# Mutating a minibinder against an Erysipelotrichales phosphoesterase

Target phosphoesterase: MKYLIVSDPHMENTILQNIISHEQDHVDTMFCLGDTSLKASDPLLAPFRLVVRGNHDYDDHFPYTITYNQILLAHGHTYKVYYGYDMLLKAAKENHCQIVLHGHTHVPTHQIIEGIHFINPGSVMINRGSYGFGTYAILETNPFAIHFYHHTTFEEVKPEILEEGLQTLEEFKKLTSAFEAHKLTR

Starting minibinder: MKKRRRREIKAVRRRLAELLEKYQDNPDARAFLKFVRKEINKMERTGTFFVWDAYDLIEDAIEVIEDNE

A model of the two together, with the target as the first chain:
Amino acid sequence: MKYLIVSDPHMENTILQNIISHEQDHVDTMFCLGDTSLKASDPLLAPFRLVVRGNHDYDDHFPYTITYNQILLAHGHTYKVYYGYDMLLKAAKENHCQIVLHGHTHVPTHQIIEGIHFINPGSVMINRGSYGFGTYAILETNPFAIHFYHHTTFEEVKPEILEEGLQTLEEFKKLTSAFEAHKLTR
Amino acid sequence: MKKRRRREIKAVRRRLAELLEKYQDNPDARAFLKFVRKEINKMERTGTFFVWDAYDLIEDAIEVIEDNE
């Protein structure tokens, strides 16, 4: 199975439409991980089999969490992804998922924790950190493969971007961990 | 052409300055806000500033700070 994975388009509707048009004939299905700020009825979202609710989505028709073929989909904001993956890992185990797809941080990443793949496609709008561009991802599940693509050129980005993404997430985690440690010592 | 972007960057930086002053006695909050400032400055230097992304990052920081108050 081959999946187009997008997240965090933040009203970059032309970029999102161009990604859909370029990839839809080359994938089996498409998922959106939230923060579109669109109504669930918007025609731009019609090609997506599943759309989860992000923290900037105000249409109650979007679910916060979906399980699909041992894949957990969540935007991430309700799982405290800035603190790390503990909550998503627990949810993946409870739902017997081997793959977790999330967004929210605007950082493209791929990590394996206890044999479970955690994938963020990055933001269709623009990634945080030193990237200077947005991304989307294509996931294959048999055999497993994950590739990241530039949001406007559709060219595959080098896997070195994942090292930068991990560093950015570690900076978030250090800052949030200091908060939690300080709060607990009060 | 760039006047709108300069006004937006100014507004975002003013918001960060207000938050840094509000949390002047909270080193953990200030560390996070300084990280956000670093990210916004990087957006400006790389020509990748988008006002919605900048405010979204600030709101994420505020949510973390408030969760730990």

All structures are computed, and effects on binding are inferred from these models rather than measured.

## 1. Ala29Val + Asp60Tyr

In the predictions, Ala29Val + Asp60Tyr seems to diminish affinity sharply relative to the starting binder, which remains the running best. No reliable bound arrangement emerges. In the starting model, Ala29 on helix 2 only grazes target Phe179, whereas Asp60 on helix 3 hydrogen-bonds to target Tyr82 and forms a salt bridge with target Arg128. Losing that charge is the likelier cause, although the mutations are not separated.

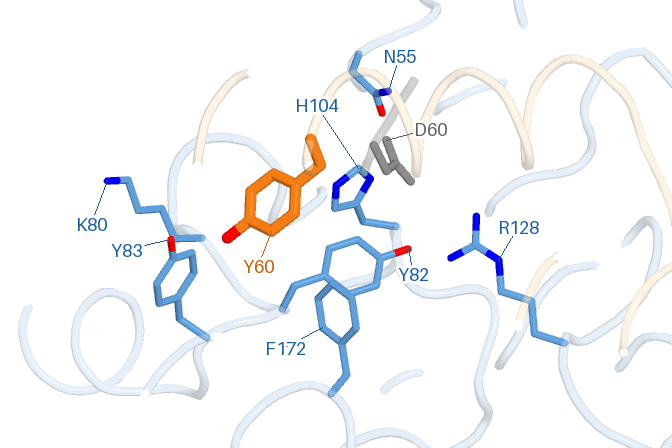
Asp60Tyr near Tyr82 and Arg128, with the old side chain gray, the new one orange and target residues blue. Here and below, any dashes link polar atoms that lie close in one sampled model; only those that persist from model to model count as bonds in the text.

## 2. Phe50Val

Carrying Phe50Val, the binder is predicted to bind better and becomes the running best. Phe50, in the loop before helix 3, rests against target Met125, which valine hardly reaches in this model. The contacts do not explain the gain; a compact, branched side chain may simply fit the loop more comfortably.

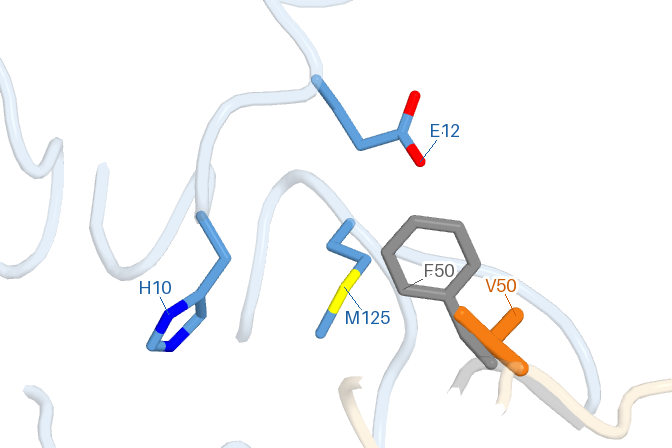
Phe50Val beside target His10, Glu12 and Met125.

## 3. Asp28Asn + Phe32His

With Asp28Asn + Phe32His, modelled binding deteriorates, and the pair is dropped. On helix 2, Asn28 keeps target Phe179 but loses aspartate's hydrogen bond to target His182. His32 retains phenylalanine's packing against target Phe172, Leu175, Thr176 and Phe179 and adds a hydrogen bond to the Thr176 backbone. Either the lost His182 bond or a polar ring on this largely hydrophobic surface could be responsible.

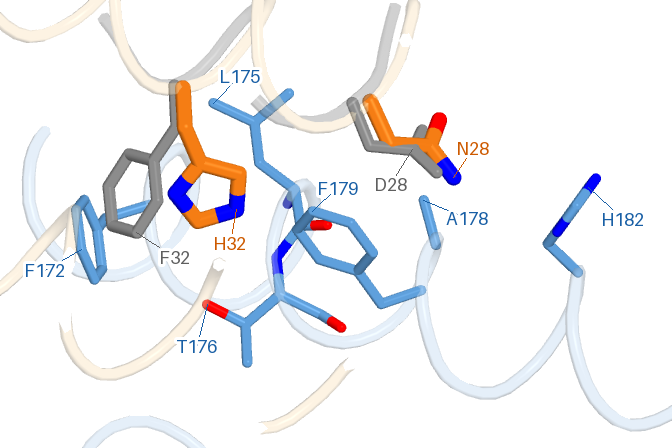
Asp28Asn + Phe32His among target Phe172, Leu175, Thr176, Phe179 and His182.

## 4. Ala29Trp

The computed effect of Ala29Trp on binding is essentially null, so alanine stays. Tryptophan lies against target Phe179, which alanine scarcely meets, but binder Ile65 loses that same ring, and other contacts shift in both directions. The extra bulk appears to redistribute packing without improving it.

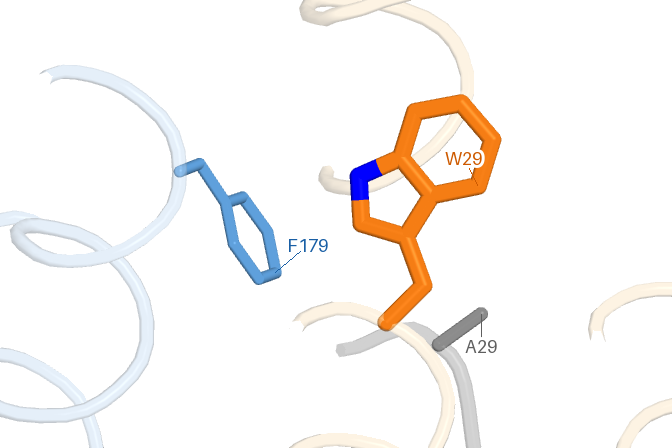
Ala29Trp next to target Phe179.

## 5. Phe35Met + Thr48Ile

For the Phe35Met + Thr48Ile mutant, we would expect weaker binding than the running best's, and neither mutation is kept. Met35 on helix 2 meets the same target residues as phenylalanine: Glu171, Phe172 and Leu175. In the loop, Ile48 adds target Ile126 to threonine's contact with Gly132. The contacts offer no clear explanation, though flexible methionine may cover the target helix less well than a rigid ring.

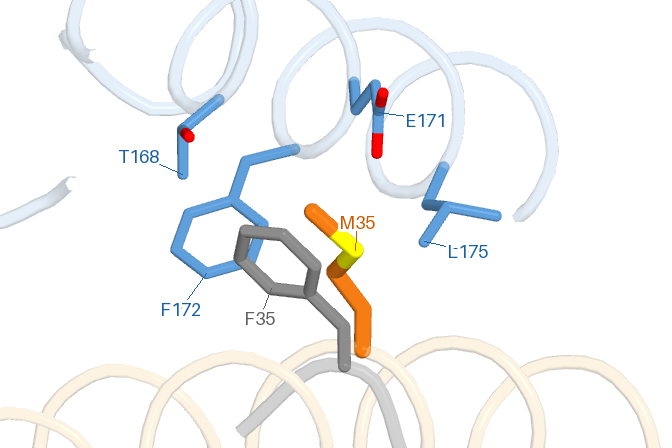
Phe35Met facing target Glu171, Phe172 and Leu175.

## 6. Glu39Tyr

Glu39Tyr seems to enhance predicted affinity and joins the running best. Glu39 on helix 2 only brushes target Gly129. Tyrosine packs against target Arg128 and hydrogen-bonds to the Gly129 backbone, while binder Lys42 gains a hydrogen bond to target Ser130. Aromatic rings pair well with arginine's flat, charged group, which may outweigh the packing lost at target Thr176 and Lys183.

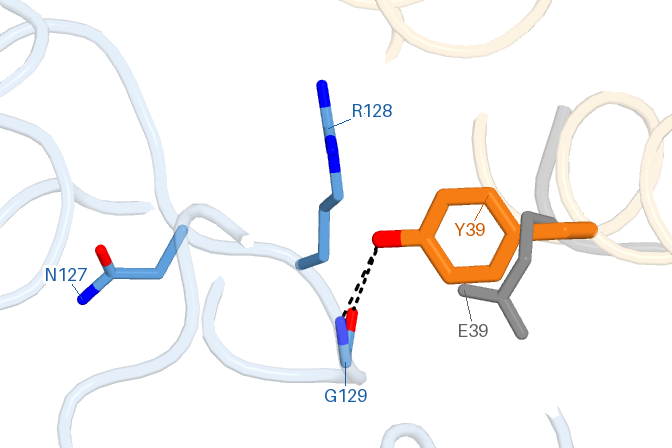
Glu39Tyr beside target Asn127, Arg128 and Gly129.

## 7. Asn68Trp

Carrying Asn68Trp, the binder is expected to bind far worse than the running best, so asparagine is retained. At the end of helix 3, Asn68 hydrogen-bonds to target Tyr83 and packs against target Phe179. Tryptophan keeps only the packing in this model. The site may be poorly shaped for so large a ring, with the missing bond only a symptom.

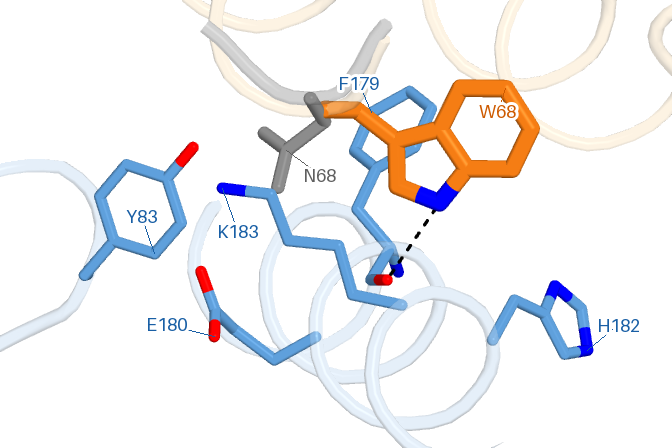
Asn68Trp near target Tyr83, Phe179 and Lys183.

## 8. Asp28Met

With Asp28Met, predicted binding deteriorates relative to the running best, and the mutation is discarded. Methionine preserves packing against target Ala178, Phe179 and His182 but gives up the hydrogen bond to His182. Asn28 loses this bond too, and the single mutation here suggests that the carboxylate offers something packing cannot replace.

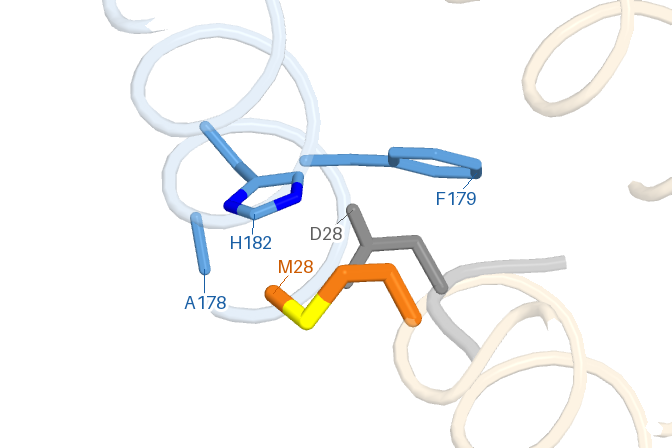
Asp28Met against target Ala178, Phe179 and His182.

## 9. Leu57Lys + Asp67Leu

The modelled effect of Leu57Lys + Asp67Leu is strongly unfavorable, leaving the running best unchanged. The models no longer settle on a dependable complex. On helix 3, Leu57 ordinarily packs against target Arg128 and Phe172, while Asp67 hydrogen-bonds to target Lys183 through a backbone group. Lysine would put a positive charge beside arginine in place of a hydrophobic contact, a plausible cause, though Leu67 may contribute.

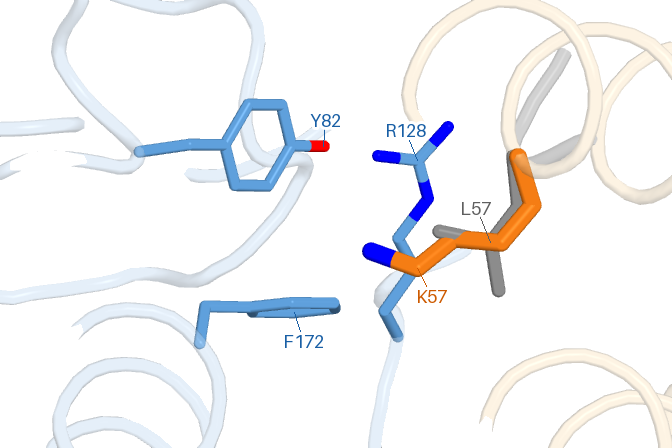
Leu57Lys near target Tyr82, Arg128 and Phe172.

## 10. Asp28Tyr + Asp53Thr

For Asp28Tyr + Asp53Thr, we would expect weaker binding than the running best's, so both aspartates stay. Tyr28 keeps its packing but, like asparagine and methionine, makes no hydrogen bond to target His182. On helix 3, Thr53 merely touches target Arg128, giving up aspartate's salt bridge to it, its hydrogen bond to target His106 and its packing on target Met125 and Ile126. Either set of losses could explain the decline.

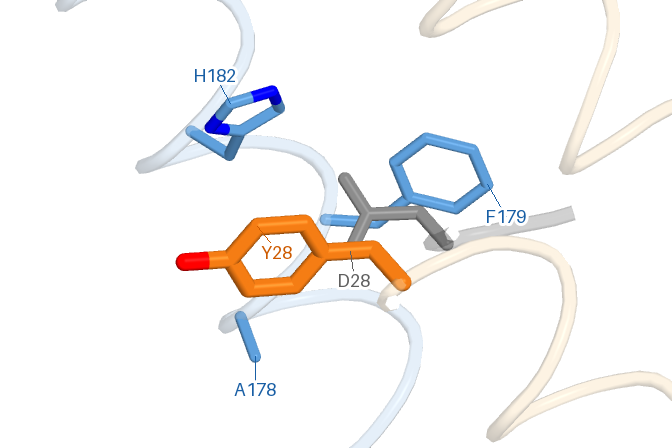
Asp28Tyr beside target Ala178, Phe179 and His182.

## 11. Leu57Val + Asn68Gln

Leu57Val + Asn68Gln seems to diminish computed affinity greatly and is set aside. The shorter Val57 still meets target Arg128 but no longer reaches target Phe172, and binder Asp53 loses target His106 and Met125. Gln68 preserves asparagine's hydrogen bond to target Tyr83 and its packing on Phe179. Poorer filling at position 57 or extra length at 68 might unsettle helix 3, but their shares are unknown.

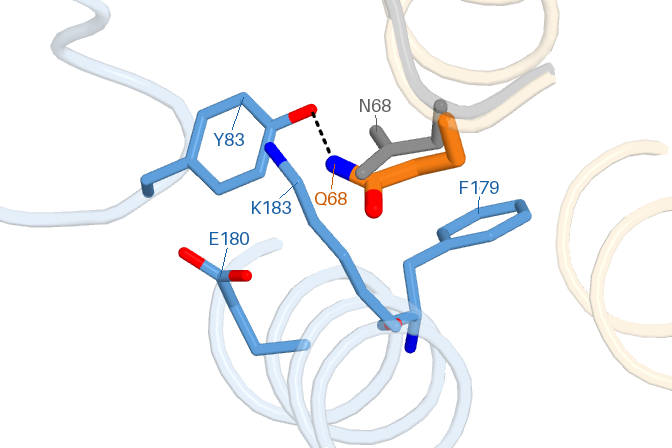
Asn68Gln near target Tyr83, Phe179 and Lys183.

## 12. Phe32Trp + Asp56Ser

Carrying Phe32Trp + Asp56Ser, the binder is predicted to bind better and becomes the running best. Trp32 keeps target Phe172 and Leu175, exchanges Phe179 for Tyr82, and hydrogen-bonds to Thr176, combining a broad hydrophobic face with a polar group. On helix 3, Ser56 trades aspartate's salt bridge with target Arg128 for a hydrogen bond and gives up bonds to target His56 and His106. It also removes a negative charge close to target Asp35. Better packing, reduced repulsion or both may account for the gain.

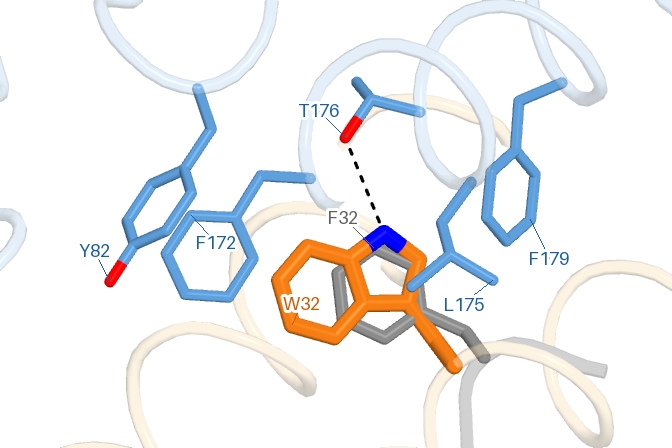
Phe32Trp among target Tyr82, Phe172, Leu175, Thr176 and Phe179.

## 13. Val50Ala + Ile65Val

With Val50Ala + Ile65Val, modelled binding deteriorates, and neither mutation is carried forward. In the running best, Val50 now packs against target Met125 and Ile126, which alanine only skims. On helix 3, Val65 meets target Phe179 more fully than isoleucine does, while binder Leu57 loses target Phe172. If position 50 is responsible, it prefers an intermediate size between alanine and phenylalanine.

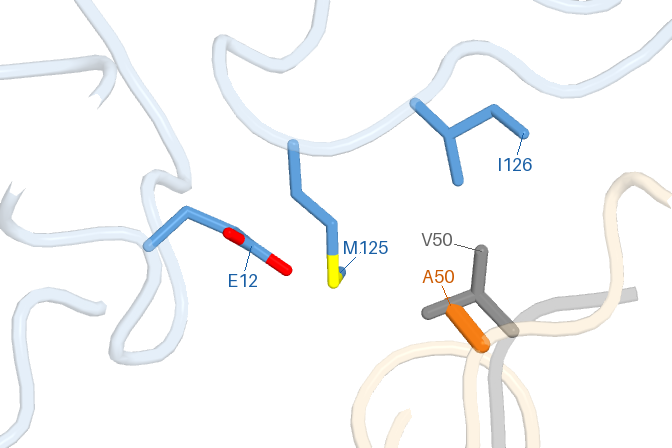
Val50Ala beside target Met125 and Ile126.

## 14. Trp52Ile + Val64Ile

The predicted effect of Trp52Ile + Val64Ile is favorable, and both helix 3 mutations enter the running best. Ile52 packs against target His10 and Met125, which the larger tryptophan barely reaches. Ile64 adds target Tyr82 to valine's contacts with Thr176 and Phe179, and binder Asp53 regains its hydrogen bond to target His106. One side chain shrinks and the other grows, suggesting that fit matters more than bulk, though neither can be credited alone.

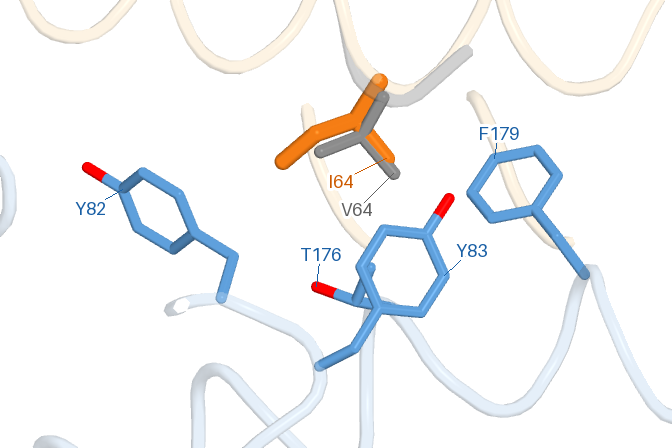
Val64Ile among target Tyr82, Tyr83, Thr176 and Phe179.

## 15. Tyr39Asn + Asn68Trp

For Tyr39Asn + Asn68Trp, we would expect much weaker binding than the running best's, and the pair is rejected. Asn39 loses tyrosine's packing on target Arg128 and only grazes Gly129. This time Trp68 keeps the hydrogen bond to target Tyr83 and packs against Tyr83, Thr176 and Phe179, but it loses asparagine's bond and packing with target Lys183. Since Asn68Trp also fares badly alone, the Tyr83 bond is probably not enough to make tryptophan suitable.

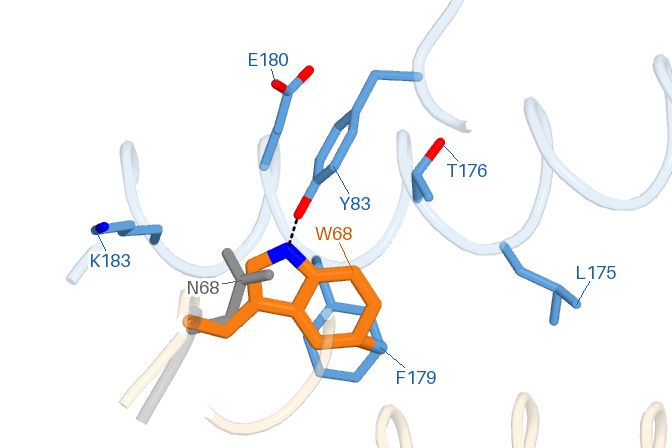
Asn68Trp near target Tyr83, Thr176, Phe179 and Lys183.

## 16. Arg5Lys

Arg5Lys seems to leave predicted affinity intact and is not adopted. The exchange conserves charge on helix 1, where neither residue makes lasting contact with the target. A hydrogen bond appears elsewhere, between binder Glu59 and target His56, without evident benefit.

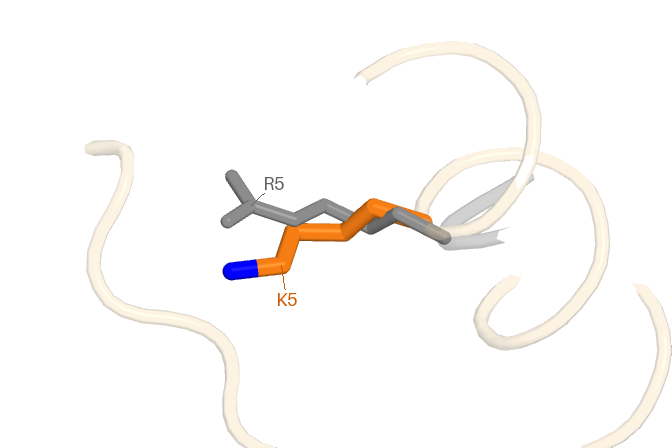
Arg5Lys, with no target residue close enough to be drawn.

## 17. Ile9Val + Tyr39Gln

Carrying Ile9Val + Tyr39Gln, the binder is expected to bind worse than the running best, which stands. Position 9 on helix 1 has no steady contact with the target before or after. Gln39, like glutamate and asparagine, only brushes target Gly129 and lacks tyrosine's packing on Arg128. Binder Trp32 also exchanges its hydrogen bond to target Thr176 for additional packing. Losing the tyrosine ring is the likelier cause, although Val9 could affect the binder's own fold.

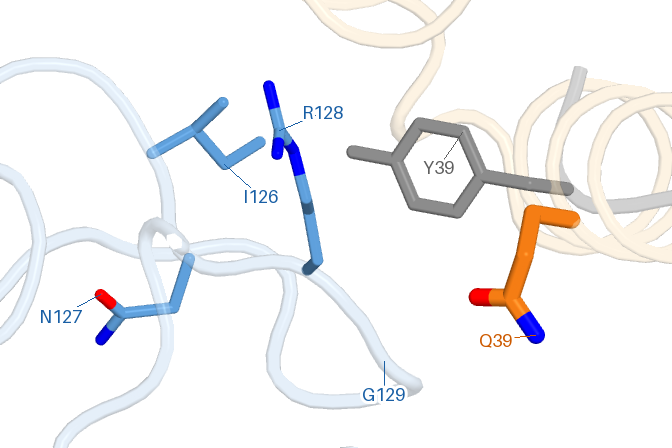
Tyr39Gln beside target Arg128 and Gly129.

## The best design and what the target favors

The best design is mutant 14, which carries Phe32Trp + Glu39Tyr + Phe50Val + Trp52Ile + Asp56Ser + Val64Ile. Its interface is modelled with confidence, and it is predicted to bind far better than the starting binder.

Final sequence: MKKRRRREIKAVRRRLAELLEKYQDNPDARAWLKFVRKYINKMERTGTFVVIDAYSLIEDAIEIIEDNE

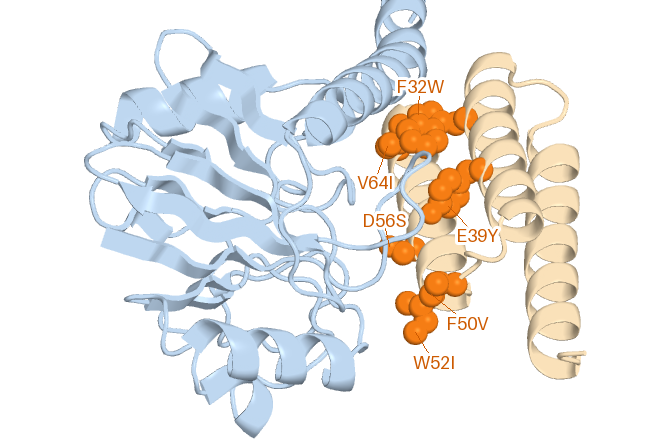
The final complex, with the target pale blue, the binder pale orange and side chains that differ from the start as orange spheres.

Around target Arg128, the predictions favor salt bridges from binder Asp53 and Asp60, with packing from Tyr39 and Leu57. A small neutral residue appears to suit binder position 56, near target Asp35. Against target Tyr82, Phe172, Leu175 and Phe179, they favor aromatic Trp32 and Phe35 together with Ile64, while target Met125 is best matched by the branched Val50 and Ile52. At the edge of the interface, binder Asp28 pairs with target His182, and Asn68 with target Tyr83 and Lys183.

Only the preferences at binder positions 28, 39, 50 and 68 are backed by single mutations; the rest are inferred from pairs. The predictions argue against removing the aspartates at 28, 53 and 60, placing lysine or valine at 57, replacing the ring at 39 with a polar side chain, or enlarging residue 68.